The starting design is a 77-residue minibinder that pairs its single strand with a strand of the target, carbon monoxide dehydrogenase subunit G from Alphaproteobacteria. Its first helix lies against target loops and helices, while its second runs along a largely hydrophobic face of the target's sheet. Every structure here is modelled, and every verdict on binding comes from a prediction about the interface, with nothing measured.

Target sequence: MAMTMTGEIQLSAPREAVWEKLNDPDILKACIPGCEELEKTDEGGFRAVARMKVGPVSARFRGKVTLSDLDPPNGYKISGEGEGGVAGFAKGGAKVDLVEREGGTLLSYHVDAQIGGKLAQLGQRLINGTAKKMADEFFANFARAL

Starting binder: GNYEFEFDYTDDEEDEEDPHEVMRMMKELFREYDKEVDREVKKGNISEEEGYELRKAFMALLLQLMIIAGIILAQSQ

In silico complex, binder last:
């Protein structure tokens, strides 16, 4: 079952400056929650290690993230290496679009992810139920950093 | 491809302090999912082994979403 999340973020930087951050691993590492390692790959993506621990449960993911369909400065797609594998992204993964707006950039995103098994609809519902709050928190954190 | 996913139970049940609100939200999502899986196992609707695999899959999903969210958030820096 595919899960979707969408949202928009108004940024003060012009599209070209926003676009350049796609290639800055120090910025990306600081922004990925739980990120332990992030390295740029020769293919224009990243190898990432991220960890999460919830009570007695601990998990670590090591894999490649590919940026594709690059159309500077308009948009791109994010996908995981090994699409179609057990832990891979859905086809398309995430799509990001950048539009000039009011002296800055409106960033729009569309994320697809797959949840398997009997509880797929519950997982999607839980994530969708918090998507707006997550987007609002991202924007609030950005506003504070100005 | 070439990815690795580790999923383990540990003796240490203490949560780490989280500097990212997204991490706290993702942990809460996992806790809610974990409760539902536990209920279904206790009811006999899914096996213990099936419950373990469902938890693994959801955690893998959440880790991937955190990476995507972080890349998107980096644009806001």

Each variant is built on and compared with the reference, meaning the best design so far.

## Gly1Leu

What does Gly1Leu do at the binder's N-terminus, where glycine only grazes the target's Glu81?

The replacement is computed to be about neutral, so the starting design remains the reference. Leu1 finds no lasting partner on the target, which probably leaves its hydrophobic side chain with little to contribute.

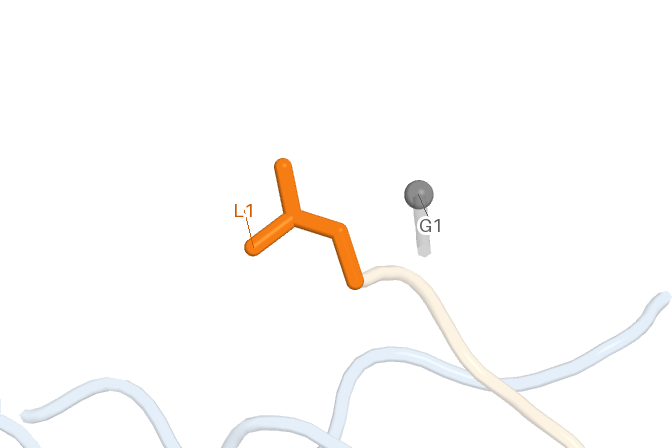
Gly1Leu, with the old binder overlaid on the new pose, the old residue gray and the new orange; target residues, blue in close-ups, are too distant to appear. Each close-up shows one of several predicted models, with close polar atoms joined by dashes; some don't hold up in repeat predictions, and the text doesn't count them.

## Phe5Arg and Glu6Leu

In the binder's strand, Phe5 rests against the target's Ala59 and Phe61, and Glu6 shares a backbone hydrogen bond with target Arg60. How do Phe5Arg and Glu6Leu fare together?

The pair is computed to be unfavorable and is dropped. Neither new residue keeps a stable contact, the binder shifts, and its Glu4 loses backbone pairing with target Arg62. Putting a charge at a hydrophobic site may unsettle the strand, though either replacement could be responsible.

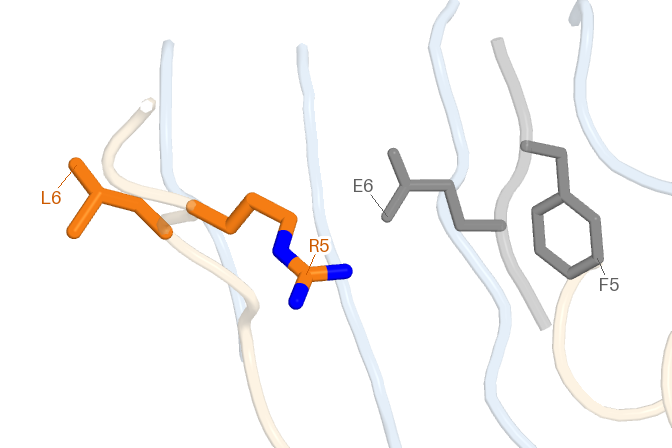
Phe5Arg and Glu6Leu, with the old binder overlaid on the new pose and no target residue near enough to draw.

## Lys27Met

Lys27, in the binder's first helix, touches the target's Met52 and Val54 and hydrogen-bonds to the backbone of Lys53 between them. What follows from Lys27Met?

This variant is computed to be strongly unfavorable, and lysine stays. The binder cannot be placed reliably, so its new contacts are unknown. Methionine offers similar reach without an amino group, suggesting that lysine's hydrogen bond or charge matters.

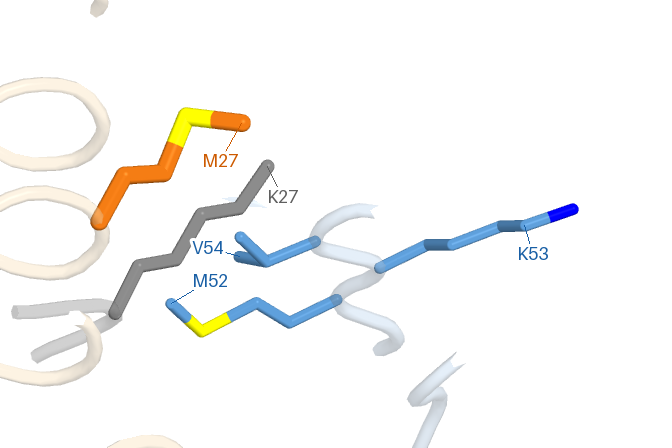
Lys27Met with target Met52, Lys53 and Val54.

## Leu63Trp

How does the binder's second helix respond to Leu63Trp, where leucine meets the target's Ala50, Arg51, Ala59, Arg60 and Phe61?

Tryptophan is computed to be unfavorable and is not kept. It reaches target Pro33 and Met52 and leaves Ala59 and Arg60, while binder Met66 loses its own hold on Pro33 and Met52. The large ring seems to compete with its neighbor for space.

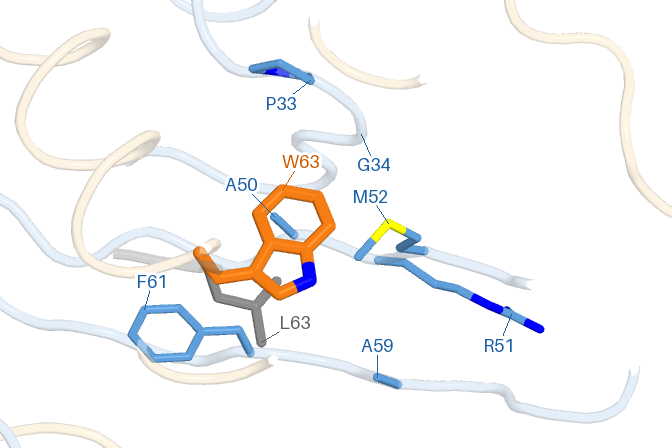
Leu63Trp among target Pro33, Ala50, Arg51, Met52 and Phe61.

## Met66Ile

Binder Met66, a helical turn further along, lies against the target's Pro33 and Met52. What is the effect of Met66Ile?

The effect is computed to be unfavorable, leaving the reference unchanged. Ile66 still touches Pro33 but no longer Met52. A shorter, branched side chain probably cannot span the two as flexible methionine does.

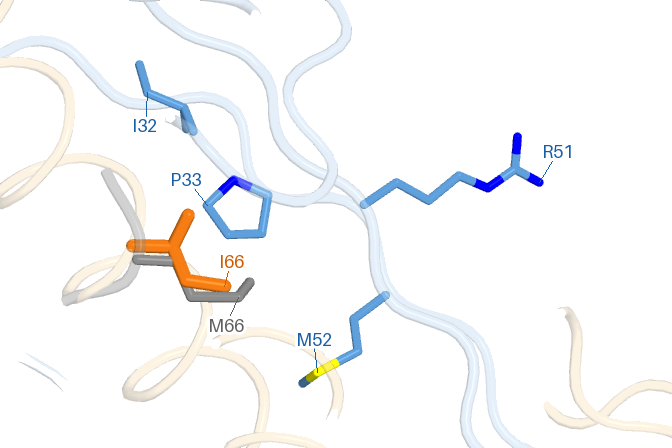
Met66Ile with target Ile32, Pro33, Arg51 and Met52.

## Gln75Ala

What happens with Gln75Ala near the end of the binder's second helix, where glutamine contacts the target's Val18, Leu22 and Leu107?

It is computed to make little difference, and glutamine is retained. Of those partners, Ala75 keeps only target Leu22, so the longer side chain's other contacts appear to add little overall.

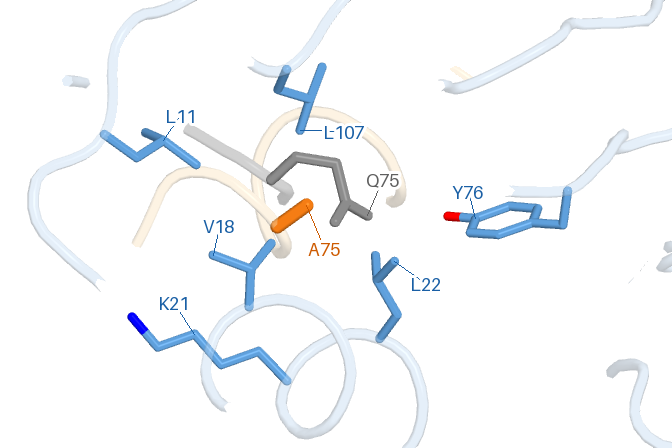
Gln75Ala with target residues including Val18, Leu22, Tyr76 and Leu107.

## Ser76Ala

Next door, binder Ser76 sits against the target's Phe142. How does Ser76Ala compare?

The replacement is computed to be favorable, and this variant becomes the reference. Ala76 only brushes target Ile9 and Leu11, while binder Ile68 gains contact with target Gly92. These contacts hardly explain the result; alanine may help by favoring the helix and removing a hydroxyl from nonpolar surroundings.

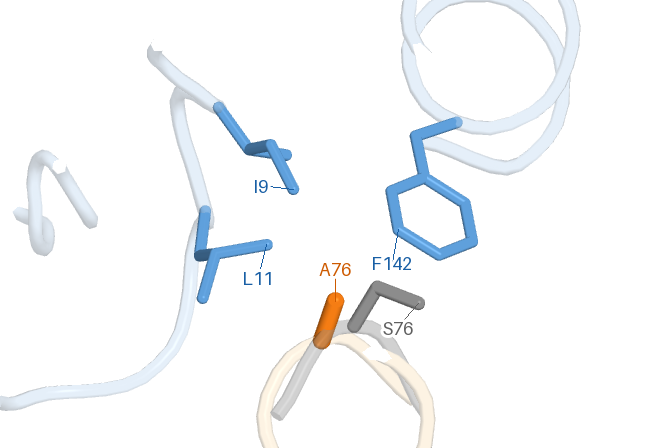
Ser76Ala with target Ile9, Leu11 and Phe142.

## Phe5Asn and Ile68His

Binder Phe5 contacts the target's Ala59 and Phe61, and Ile68 in the second helix lies over target Ile78, Gly92, Gly93 and Val111. What comes of combining Phe5Asn with Ile68His?

Together they are computed to be highly unfavorable, and neither is carried forward. The pose moves, Asn5 has no consistent partner, and His68 merely skims target Val65, Ile78 and Gly80. Both replacements make hydrophobic contact points more polar, a likely cost that cannot be apportioned between them.

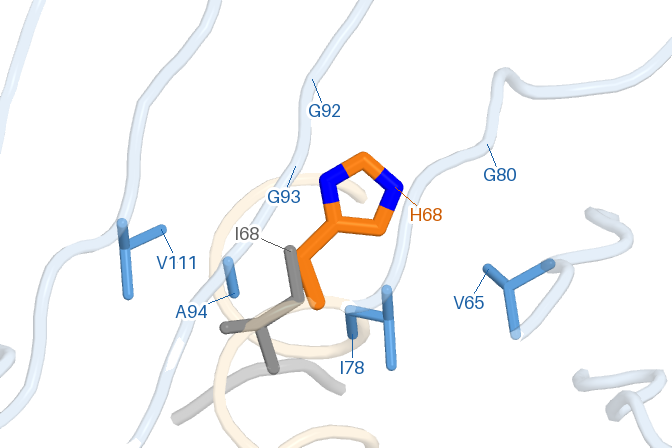
Ile68His with target residues including Val65, Ile78, Gly80, Gly92 and Val111.

## Ala74Thr

What does Ala74Thr do in the binder's second helix, where alanine nestles against the target's Ile27, Leu28 and Cys31?

Threonine is computed to be unfavorable by a wide margin, so alanine stays. Thr74 retains only Leu28, the binder shifts, and its Leu61 parts from target Ala90 and Ala113. The site is probably too tight for a branched, partly polar side chain.

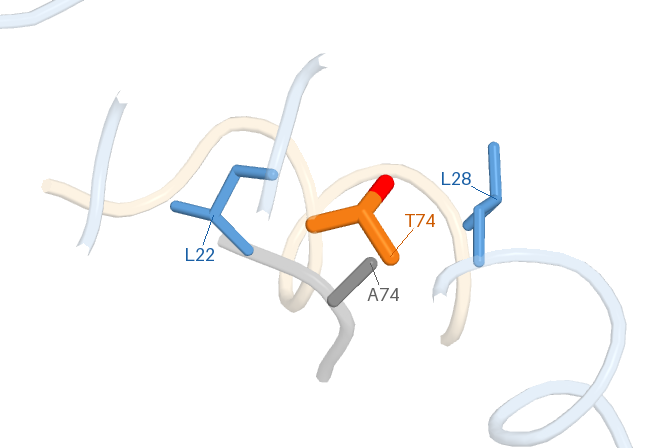
Ala74Thr with target Leu22 and Leu28, the old binder overlaid on the new pose.

## Phe5Leu

And Phe5Leu alone, at the binder strand position that touches the target's Ala59 and Phe61?

This change is computed to be favorable and joins Ala76 in the reference. Leu5 keeps the Phe61 contact, and neighboring Glu6 now rests against target Arg60. Leucine may preserve hydrophobic contact while letting the strand settle more easily. A need for nonpolar character would also fit the arginine and asparagine variants, although each carries a second replacement.

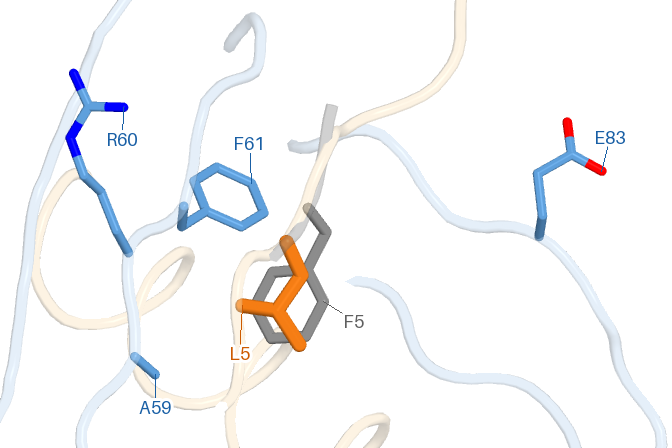
Phe5Leu with target Ala59, Arg60, Phe61 and Glu83.

## Lys27Val and Gly70Glu

Binder Lys27 engages the target's Met52, Val54 and Lys53 backbone, while Gly70 in the second helix lightly contacts target Cys31, Ile32 and Pro33. Where do Lys27Val and Gly70Glu lead?

The combination is computed to be strongly unfavorable and is set aside. No dependable pose emerges. Valine cannot make lysine's side-chain hydrogen bond, and glutamate may force bulk and charge into a narrow gap; either could account for the outcome.

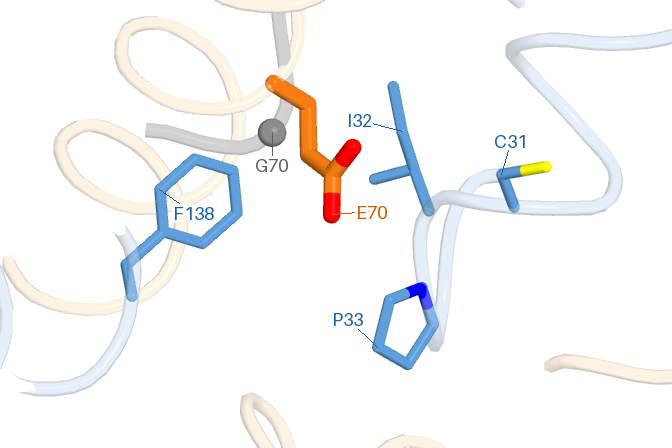
Gly70Glu with target Cys31, Ile32, Pro33 and Phe138.

## Asp8Glu and Val22Leu

Asp8 in the binder's strand pairs with the backbone of target Ser58, and Val22 in its first helix touches target Pro33 and Phe138. How do Asp8Glu and Val22Leu perform?

Computed to be favorable, the pair enters the reference. Both residues keep the same partners, while farther away binder Ala74 gains a backbone hydrogen bond to target Lys21. Leucine may fill its hydrophobic site better, and glutamate generally suits strands better than aspartate, but no variant separates the two.

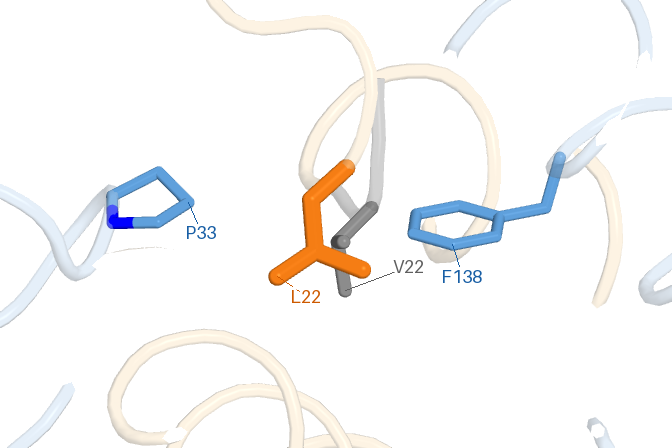
The binder's Val22Leu with target Pro33 and Phe138.

## Phe30Tyr and Leu63Met

Phe30 in the binder's first helix meets target Val54 and Val57, and binder Leu63 now contacts target Ala50, Arg51, Met52 and Phe61. What changes with Phe30Tyr and Leu63Met?

The variant is computed to be roughly level with the reference and is not adopted. Tyr30 loses Val57, while Met63 adds target Ala59. Flexible methionine seems to fit where tryptophan crowds, though opposing effects of the two replacements could be cancelling.

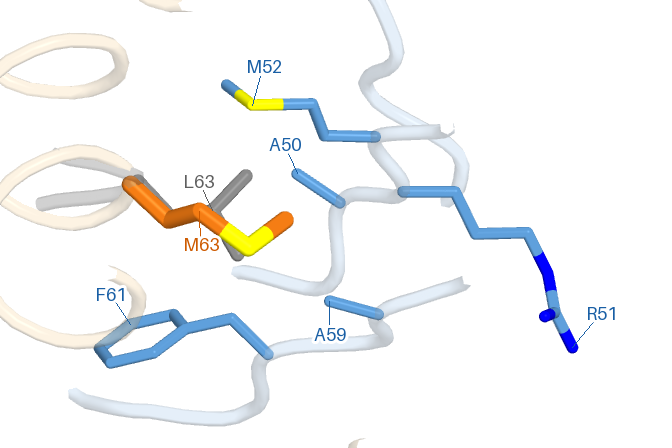
Leu63Met with target Ala50, Arg51, Met52, Ala59 and Phe61.

## Ile71Arg

What is the result of Ile71Arg in the binder's second helix, where isoleucine leans on the target's Leu28 and Phe46?

Arginine is computed to be very unfavorable, and isoleucine remains. Arg71 touches both residues and target Ile78 as well. The likely penalty is burying a charge among hydrophobic side chains, which added contact does not repay.

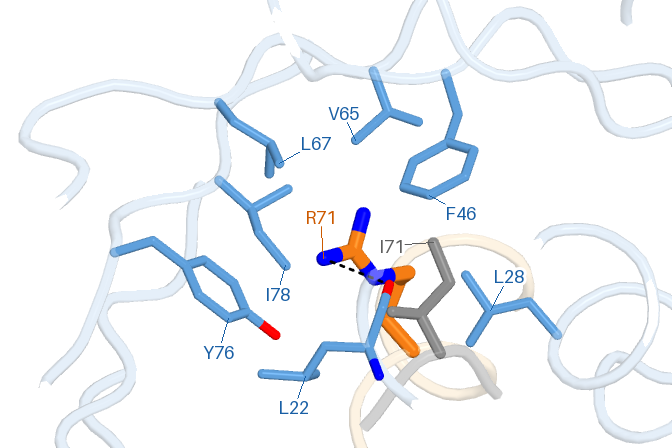
Ile71Arg with target residues including Leu28, Phe46 and Ile78.

## Glu4Asp

Binder Glu4 lies alongside the target's Arg62 and pairs with its backbone. How does the strand take Glu4Asp?

The shorter acid is computed to be essentially neutral, so the reference stands. Asp4 gives up the close packing with Arg62 but keeps the backbone hydrogen bond, which is probably the more important interaction.

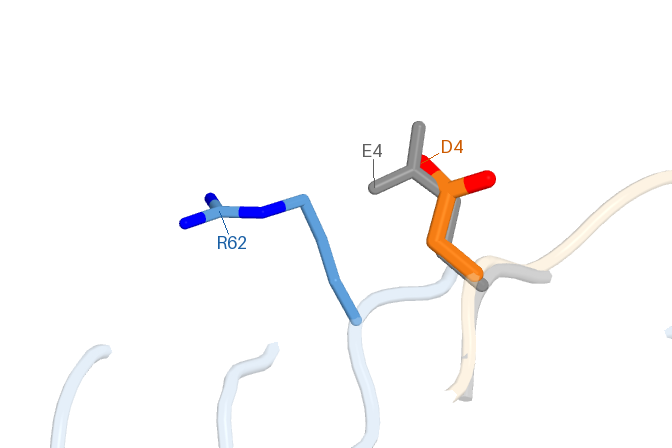
Glu4Asp with target Arg62.

## Gln64Trp

Gln64, in the binder's second helix, touches target Phe61 and Gly80 and hydrogen-bonds to the target backbone at Glu81 and Gly92. What does Gln64Trp bring?

It is computed to be unfavorable and is left out. Trp64 adds contacts with target Val65, Ser79 and Lys91 and keeps the bond to Gly92, but loses the one to Glu81. Glutamine's compact amide seems better suited to bridging these backbone groups.

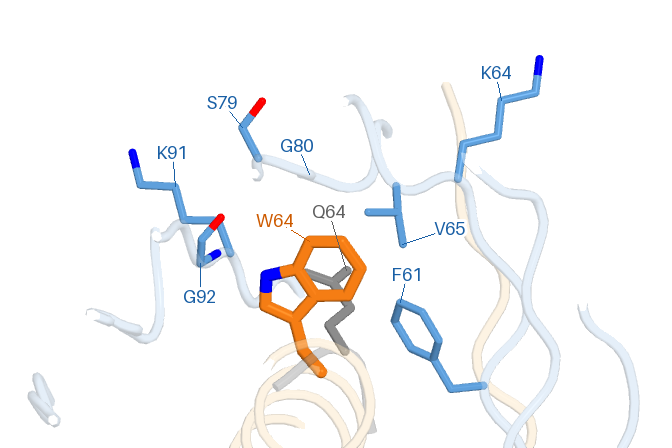
Gln64Trp with target residues including Phe61, Val65, Gly80 and Gly92.

## The resulting design

The best design overall carries Phe5Leu, Asp8Glu, Val22Leu and Ser76Ala. It is computed to be far more favorable than the start, and its interface is predicted with confidence.

Final binder: GNYELEFEYTDDEEDEEDPHELMRMMKELFREYDKEVDREVKKGNISEEEGYELRKAFMALLLQLMIIAGIILAQAQ

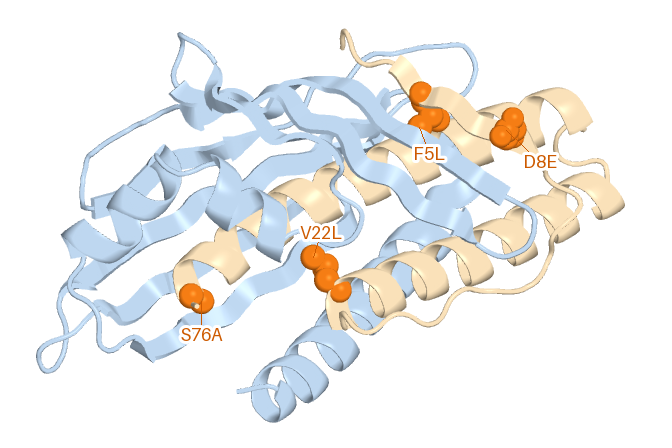
The final complex, with the target pale blue, the binder pale orange and side chains that differ from the start as orange spheres.

## What does this target want from a binder?

The predictions favor a strand whose positions 4, 6 and 8 pair with the backbone of target Arg62, Arg60 and Ser58, with leucine at 5 facing target Phe61. In the binder's first helix, they favor Lys27 reaching the target backbone and a hydrophobic residue at 22, where leucine is supported only together with Glu8.

Along the binder's second helix, they favor hydrophobic side chains sized to their sites: leucine or perhaps methionine at 63, methionine at 66, and isoleucine at 68 and 71. Gln64 supplies hydrogen bonds, and small residues suit 74, 76 and probably 70. Binder positions 1 and 75 appear more tolerant.

The predictions argue against tryptophan at 63 or 64, isoleucine at 66, arginine at 71, threonine at 74 and the loss of Lys27. On the less certain evidence of paired replacements, they also disfavor polar or charged side chains at 5, 68 and 70.